Scientist: One arginine, on a helix of mouse TLD domain-containing protein 2 (Tldc2), is met by a tyrosine, a serine and an aspartate from this nanobody.

The target sequence is MEDTLSGEEGEEEEEEEPAPAPAPQDPVEPQLTEASQVLGASEIKQLSLHLPPRVTGHPWSLVFCTSRDGFSLRRLYRQMEGHSGPVLLLLRDQDGQMFGAFSSSAIRLSKGFYGTGETFLFSFSPQLKVFKWTGHNSFFVKGDLDSLMMGSGSGQFGLWLDGDLYHGGSYPCATFNNEVLARREQFCIKELEAWVLS

The starting nanobody is EVQLLESGGGEVQPGGSLRLSCAASGFTFSDYEISWYRQAPGKQREWVSTIYSGGSTAYAESVKGRFTISRDNAKNTLYLQMSSLRAEDTAVYYCSSDEFTLSGSTEYVEDYWGQGTLVTVKP

Structure prediction before any mutation:
Amino acid sequence: MEDTLSGEEGEEEEEEEPAPAPAPQDPVEPQLTEASQVLGASEIKQLSLHLPPRVTGHPWSLVFCTSRDGFSLRRLYRQMEGHSGPVLLLLRDQDGQMFGAFSSSAIRLSKGFYGTGETFLFSFSPQLKVFKWTGHNSFFVKGDLDSLMMGSGSGQFGLWLDGDLYHGGSYPCATFNNEVLARREQFCIKELEAWVLS
Amino acid sequence: EVQLLESGGGEVQPGGSLRLSCAASGFTFSDYEISWYRQAPGKQREWVSTIYSGGSTAYAESVKGRFTISRDNAKNTLYLQMSSLRAEDTAVYYCSSDEFTLSGSTEYVEDYWGQGTLVTVKP
Repeated sequence: MEDTLSGEEGEEEEEEEPAPAPAPQDPVEPQLTEASQVLGASEIKQLSLHLPPRVTGHPWSLVFCTSRDGFSLRRLYRQMEGHSGPVLLLLRDQDGQMFGAFSSSAIRLSKGFYGTGETFLFSFSPQLKVFKWTGHNSFFVKGDLDSLMMGSGSGQFGLWLDGDLYHGGSYPCATFNNEVLARREQFCIKELEAWVLS
Repeated sequence: EVQLLESGGGEVQPGGSLRLSCAASGFTFSDYEISWYRQAPGKQREWVSTIYSGGSTAYAESVKGRFTISRDNAKNTLYLQMSSLRAEDTAVYYCSSDEFTLSGSTEYVEDYWGQGTLVTVKP
């Protein structure tokens, strides 16, 4: 399986017998306004199945990428102005690992944590793993001048990005009960993309 | 109040060199990261290089090894030393900086841009 569902089968019983609604025939795959340099079509399709229903049918619009806009968190915050979200962050590191986060709202400067439980982390290694909210805390996103954090607990961050958008880190954290998203806890970013899904 | 003035553009043969300057005023230059961008005719503006307030640097892949960013905080001036120039480097080059203030959970970010300086690499 690896699929069920659509079955069925096995396993996750809650969603086995959904009513057969008239399927939206065309938007099975998301429409991107341009090609991603981080994920290919297969990864995009896999990831899209885990997005909340409210983004279904909306194109993904690239708002920021490091190769075009610069390796700068401050520039990321600048390009996020005027957008309310939701946002998909896609990263590829120097080891070729693909991972990132879905944020329920735009990435912005903040004094404390914000966001909702729709927020999740993900990684491909090489199979997609999605790390959803555990309910243990509400430490979804925190934007500082020189760092961006997603997920926290006990002094560790699920995803941490330095202000240069080149250095980053990932640790298991209470918010998402995630695995380390990259091959190692510390990573160097090859490309970061921010997509708005509204 | 904030001003960024680029200079040093011009025509050059392939393989040649140019040094661009960006004179800055109206803010505390040494506290800010500052960047070069470029825009070729008919294309989107693209990032070229950034120098951070602590002195570290970053470069677009297309210019690594050929371009060097630097700053002189005493003169409030940003530089881009370009060498091994190619036809695809033809563009208007801009310097840019952002000013951040954080008060509460929302604040304004203003970006500042120069007028640009044209670099033409003759085919």

Numbering sequentially along each chain, how do they fit together?

Colleague: All the structures and binding effects here are computed predictions, not measurements. That arginine is target R75, and its partners are binder Y37, S96 and D98. Binder W47 lies against target D69, G70 and F71, while CDR3 stretches to target R78 and L109.

Scientist: Binder D111, in CDR3, forms a salt bridge with target R78. What does D111W do?

Colleague: Predicted affinity stays about the same, so the start remains the current lead. The tryptophan rests against target R75, R78 and Q79, and further contacts appear, including a hydrogen bond from binder Q44 to target R68. These gains may offset the lost salt bridge.

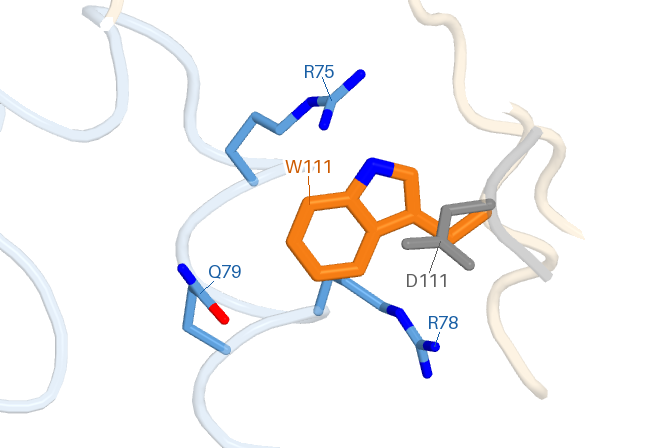
D111W beside target R75, R78 and Q79, with the old side chain gray, the new one orange and target residues blue. Throughout, dashed lines are the polar contacts of just the one model drawn; only those that persist from model to model count as bonds in the text.

Scientist: S97, also in CDR3, has no consistent contact with the target. What about S97D?

Colleague: Predicted affinity decreases, and serine stays. The mutant cannot be placed reliably on the target, so contacts offer no explanation. Perhaps a charge at the base of CDR3 disturbs the loop.

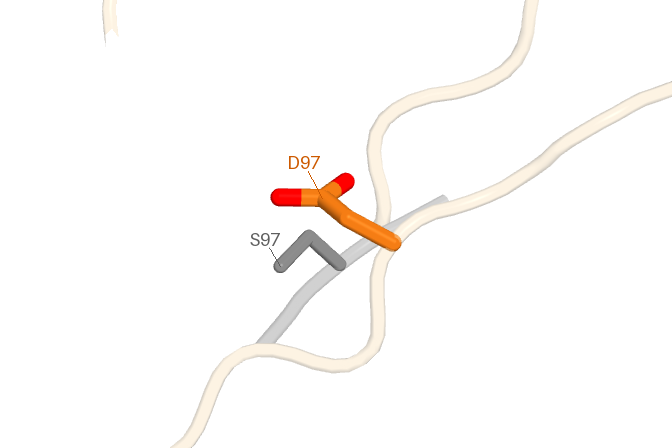
S97D, with no target residue near enough to draw.

Scientist: F100 in CDR3 lies against target R74, Y77, L109 and L145. How does F100Q fare?

Colleague: It decreases predicted affinity and is dropped. No dependable binding geometry emerges, but a polar amide is plausibly a poor partner for the target's leucines.

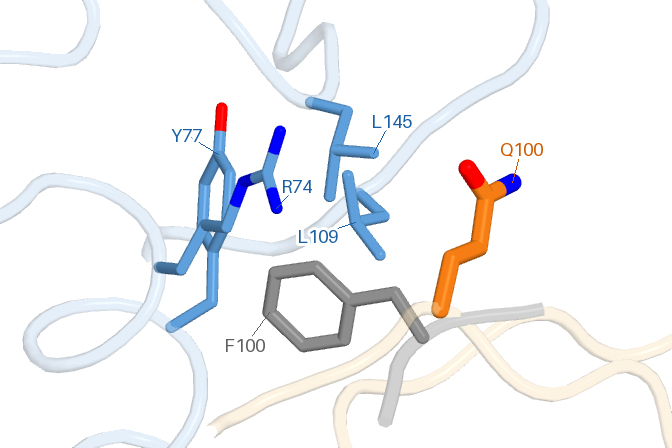
F100Q with target R74, Y77, L109 and L145.

Scientist: Back at binder S97, which lacks a steady partner, what happens with S97T?

Colleague: Predicted affinity increases, making this mutant the current lead. T97 only grazes target R75, and binder F100 loses contact with target Y77, so the contacts do not explain the gain. Threonine is uncharged and branched at its beta carbon, which may steady the strand entering CDR3.

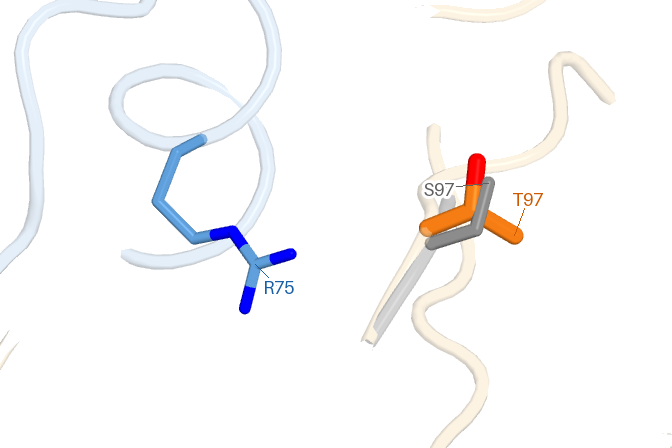
S97T near target R75.

Scientist: Y52 in CDR2 hydrogen-bonds to the backbone of target F71 and leans on target D164. What follows from Y52F?

Colleague: A large decrease in predicted affinity, so tyrosine is kept. The mutant's placement is uncertain. Since phenylalanine lacks only the hydroxyl, losing that hydrogen bond is the likely cause.

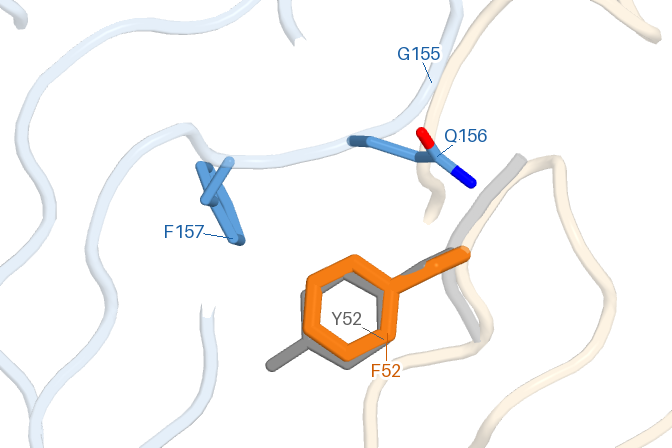
Y52F, with the old binder overlaid on the new pose and target G155, Q156 and F157 drawn.

Scientist: E33 in CDR1 hydrogen-bonds to target S72. And E33M?

Colleague: Predicted affinity decreases sharply, and the mutation is set aside. There is no trustworthy model of the bound mutant. Methionine has a similar reach but no carboxylate, suggesting that the serine needs a good hydrogen-bond acceptor.

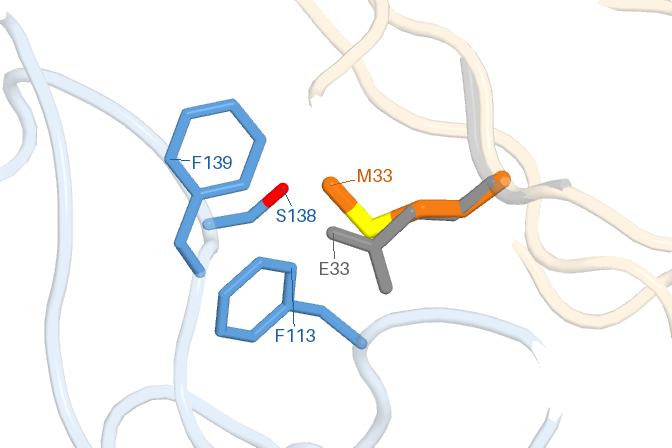
E33M, with the old binder overlaid on the new pose and target F113, S138 and F139 drawn.

Scientist: In the current lead, F100 touches target L109 and L145. What does F100V give?

Colleague: A large increase in predicted affinity, and the current lead becomes S97T+F100V. Valine touches the same leucines, so the contacts alone do not account for it. Taken with the glutamine mutant, this suggests a nonpolar patch that accommodates a compact side chain more easily than a ring.

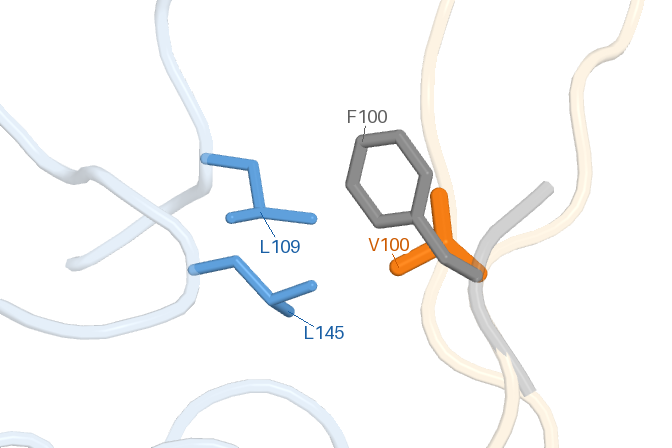
F100V with target L109 and L145.

Scientist: The binder's own V109, in CDR3, sits against target Y77 and R78. How does V109Y compare?

Colleague: Predicted affinity hardly moves, so valine stays. Tyrosine keeps those partners, reaches target E81 and L109, and hydrogen-bonds to the latter's backbone. Elsewhere, binder E33 and V100 meet target R74, and binder L102 meets target L109. The cost of fitting the ring may cancel these additions.

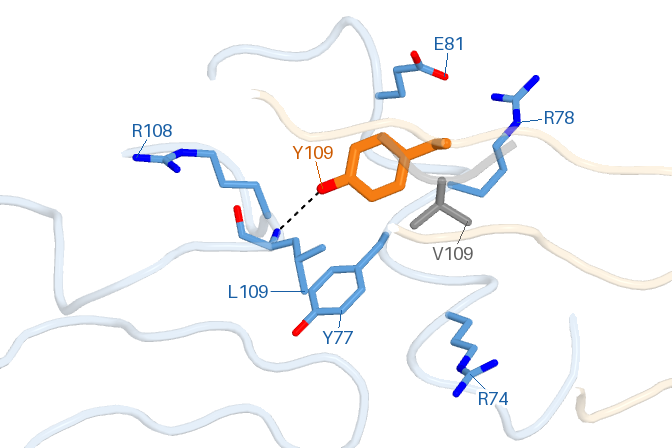
V109Y among target R74, Y77, R78, E81, R108 and L109.

Scientist: Next in CDR3, E110 only brushes target R78. What about E110N?

Colleague: There is no appreciable change in predicted affinity, and it is not carried forward. Asparagine brushes R78 too, while binder V109 gains contact with target R74, and binder W113 with target R75. The negative charge seems dispensable.

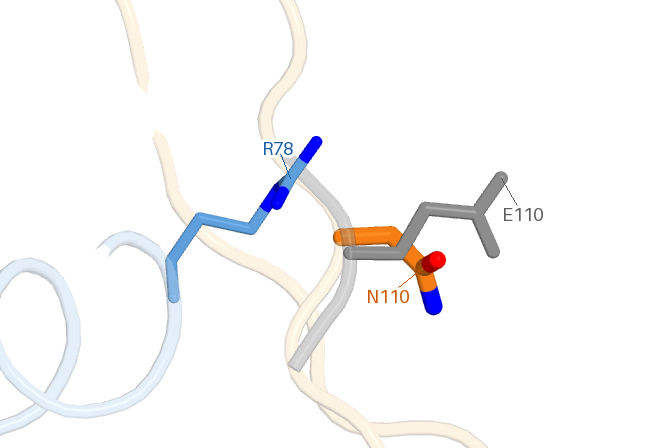
E110N near target R78.

Scientist: And E110D, shortening that same glutamate at the edge of target R78?

Colleague: Predicted affinity is essentially unchanged, as is the marginal contact with R78, and the current lead stands. The acid's length appears to matter little.

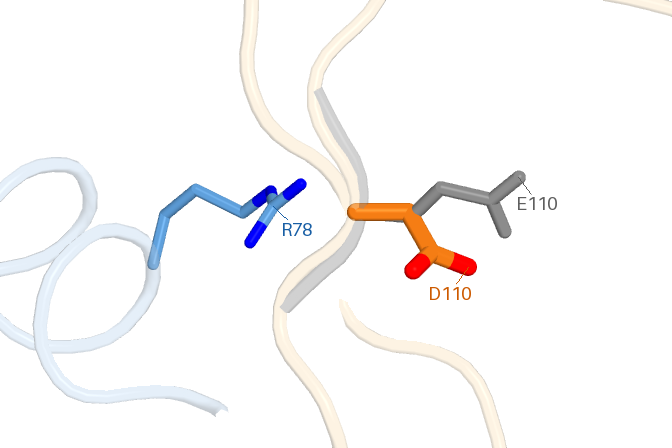
E110D near target R78.

Scientist: With E110 still just skimming target R78, what does E110T do?

Colleague: It increases predicted affinity, so S97T+F100V+E110T is now the current lead. Threonine scarcely reaches R78 either, leaving the gain unexplained by contacts. Unlike glutamate, asparagine and aspartate, it is beta-branched, which might favor the loop's bound shape.

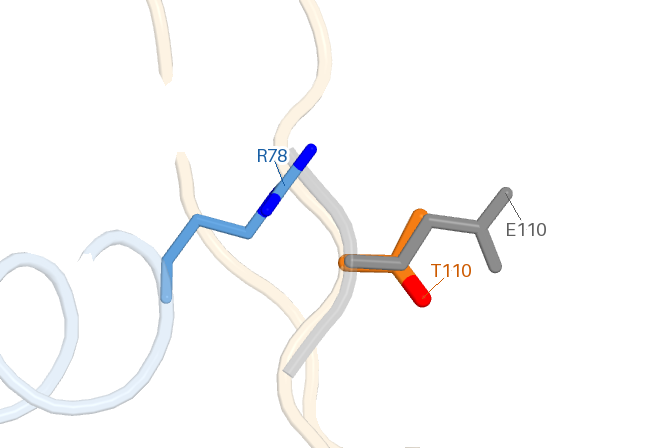
E110T near target R78.

Scientist: D98 in CDR3 lies against target R75 and forms a salt bridge with it. How does D98E fare?

Colleague: Predicted affinity decreases, so aspartate stays. Glutamate preserves both interactions, binder D111 gains a salt bridge to R75, and binder V109 reaches target L109. None of that explains a loss, though the longer side chain may be harder to hold in place.

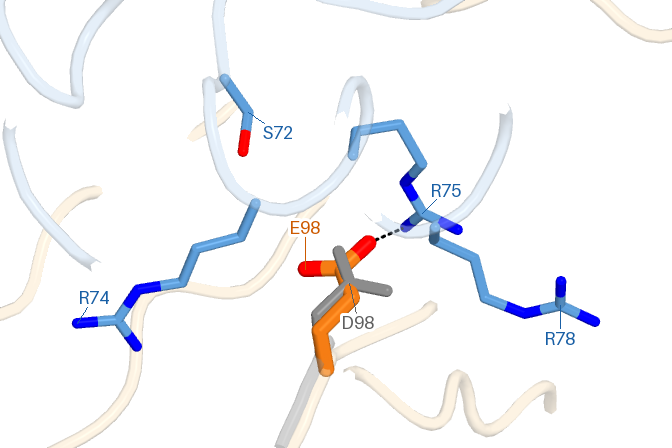
D98E with target S72, R74, R75 and R78.

Scientist: Binder V109 rests on target Y77 and R78. What happens with V109H?

Colleague: Predicted affinity decreases greatly, and valine is retained. Histidine keeps both partners and adds target E81, and some contacts appear elsewhere. However, binder Y37 loses its packing against target D69, and binder D111 against target R78. Since tyrosine is tolerated, size alone is an unlikely cause; the more polar imidazole may suit this surface poorly and shift the interface.

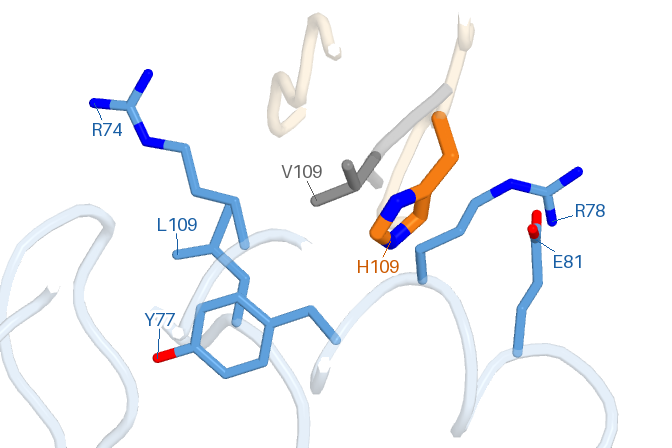
V109H among target R74, Y77, R78, E81 and L109.

Scientist: Returning to binder Y52, with its hydrogen bond to target F71 and contact with target D164, what about Y52R?

Colleague: The decrease in predicted affinity is large, so the current lead holds. No reliable bound arrangement emerges. Arginine could in principle pair with D164, but like phenylalanine it probably cannot replace a hydroxyl held in position by a rigid ring.

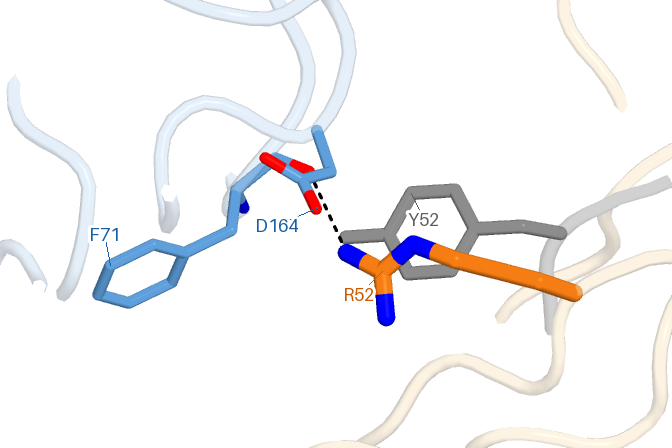
Y52R with target F71 and D164.

Scientist: Which design ranks highest overall?

Colleague: S97T+F100V+E110T, with predicted affinity far above that of the start and a confidently modelled interface.

Its sequence is EVQLLESGGGEVQPGGSLRLSCAASGFTFSDYEISWYRQAPGKQREWVSTIYSGGSTAYAESVKGRFTISRDNAKNTLYLQMSSLRAEDTAVYYCSTDEVTLSGSTEYVTDYWGQGTLVTVKP

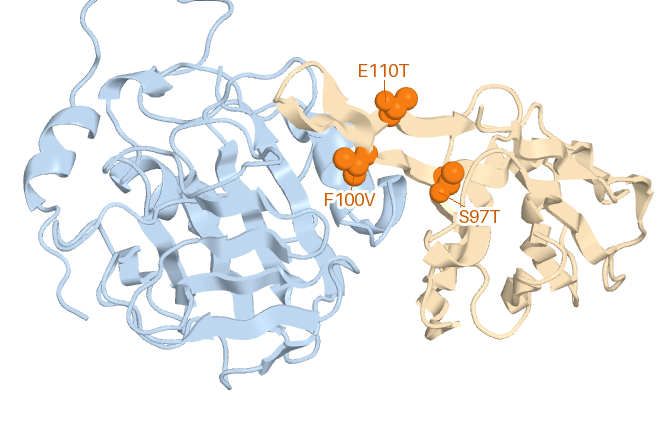
The whole final complex, target pale blue and binder pale orange, with the side chains of S97T+F100V+E110T as orange spheres.

Scientist: What does this target want from a binder?

Colleague: The predictions favor precise polar partners: binder E33 for target S72, Y52 for the backbone of target F71, and the short acid D98 for target R75. Binder Y37, W47 and S96 also line the modelled interface, though no mutant tests them.

In CDR3, they favor compact nonpolar side chains, with V100 against target L145 and V109 against target Y77 and R78, although tyrosine serves about as well at binder 109. Binder 111 accepts aspartate or tryptophan. Threonine is preferred at 97 and 110, possibly for loop shape.

They disfavor methionine at binder 33, phenylalanine or arginine at 52, aspartate at 97, glutamate at 98, glutamine at 100 and histidine at 109. Adding bulk to reach more of the target does not by itself increase predicted affinity.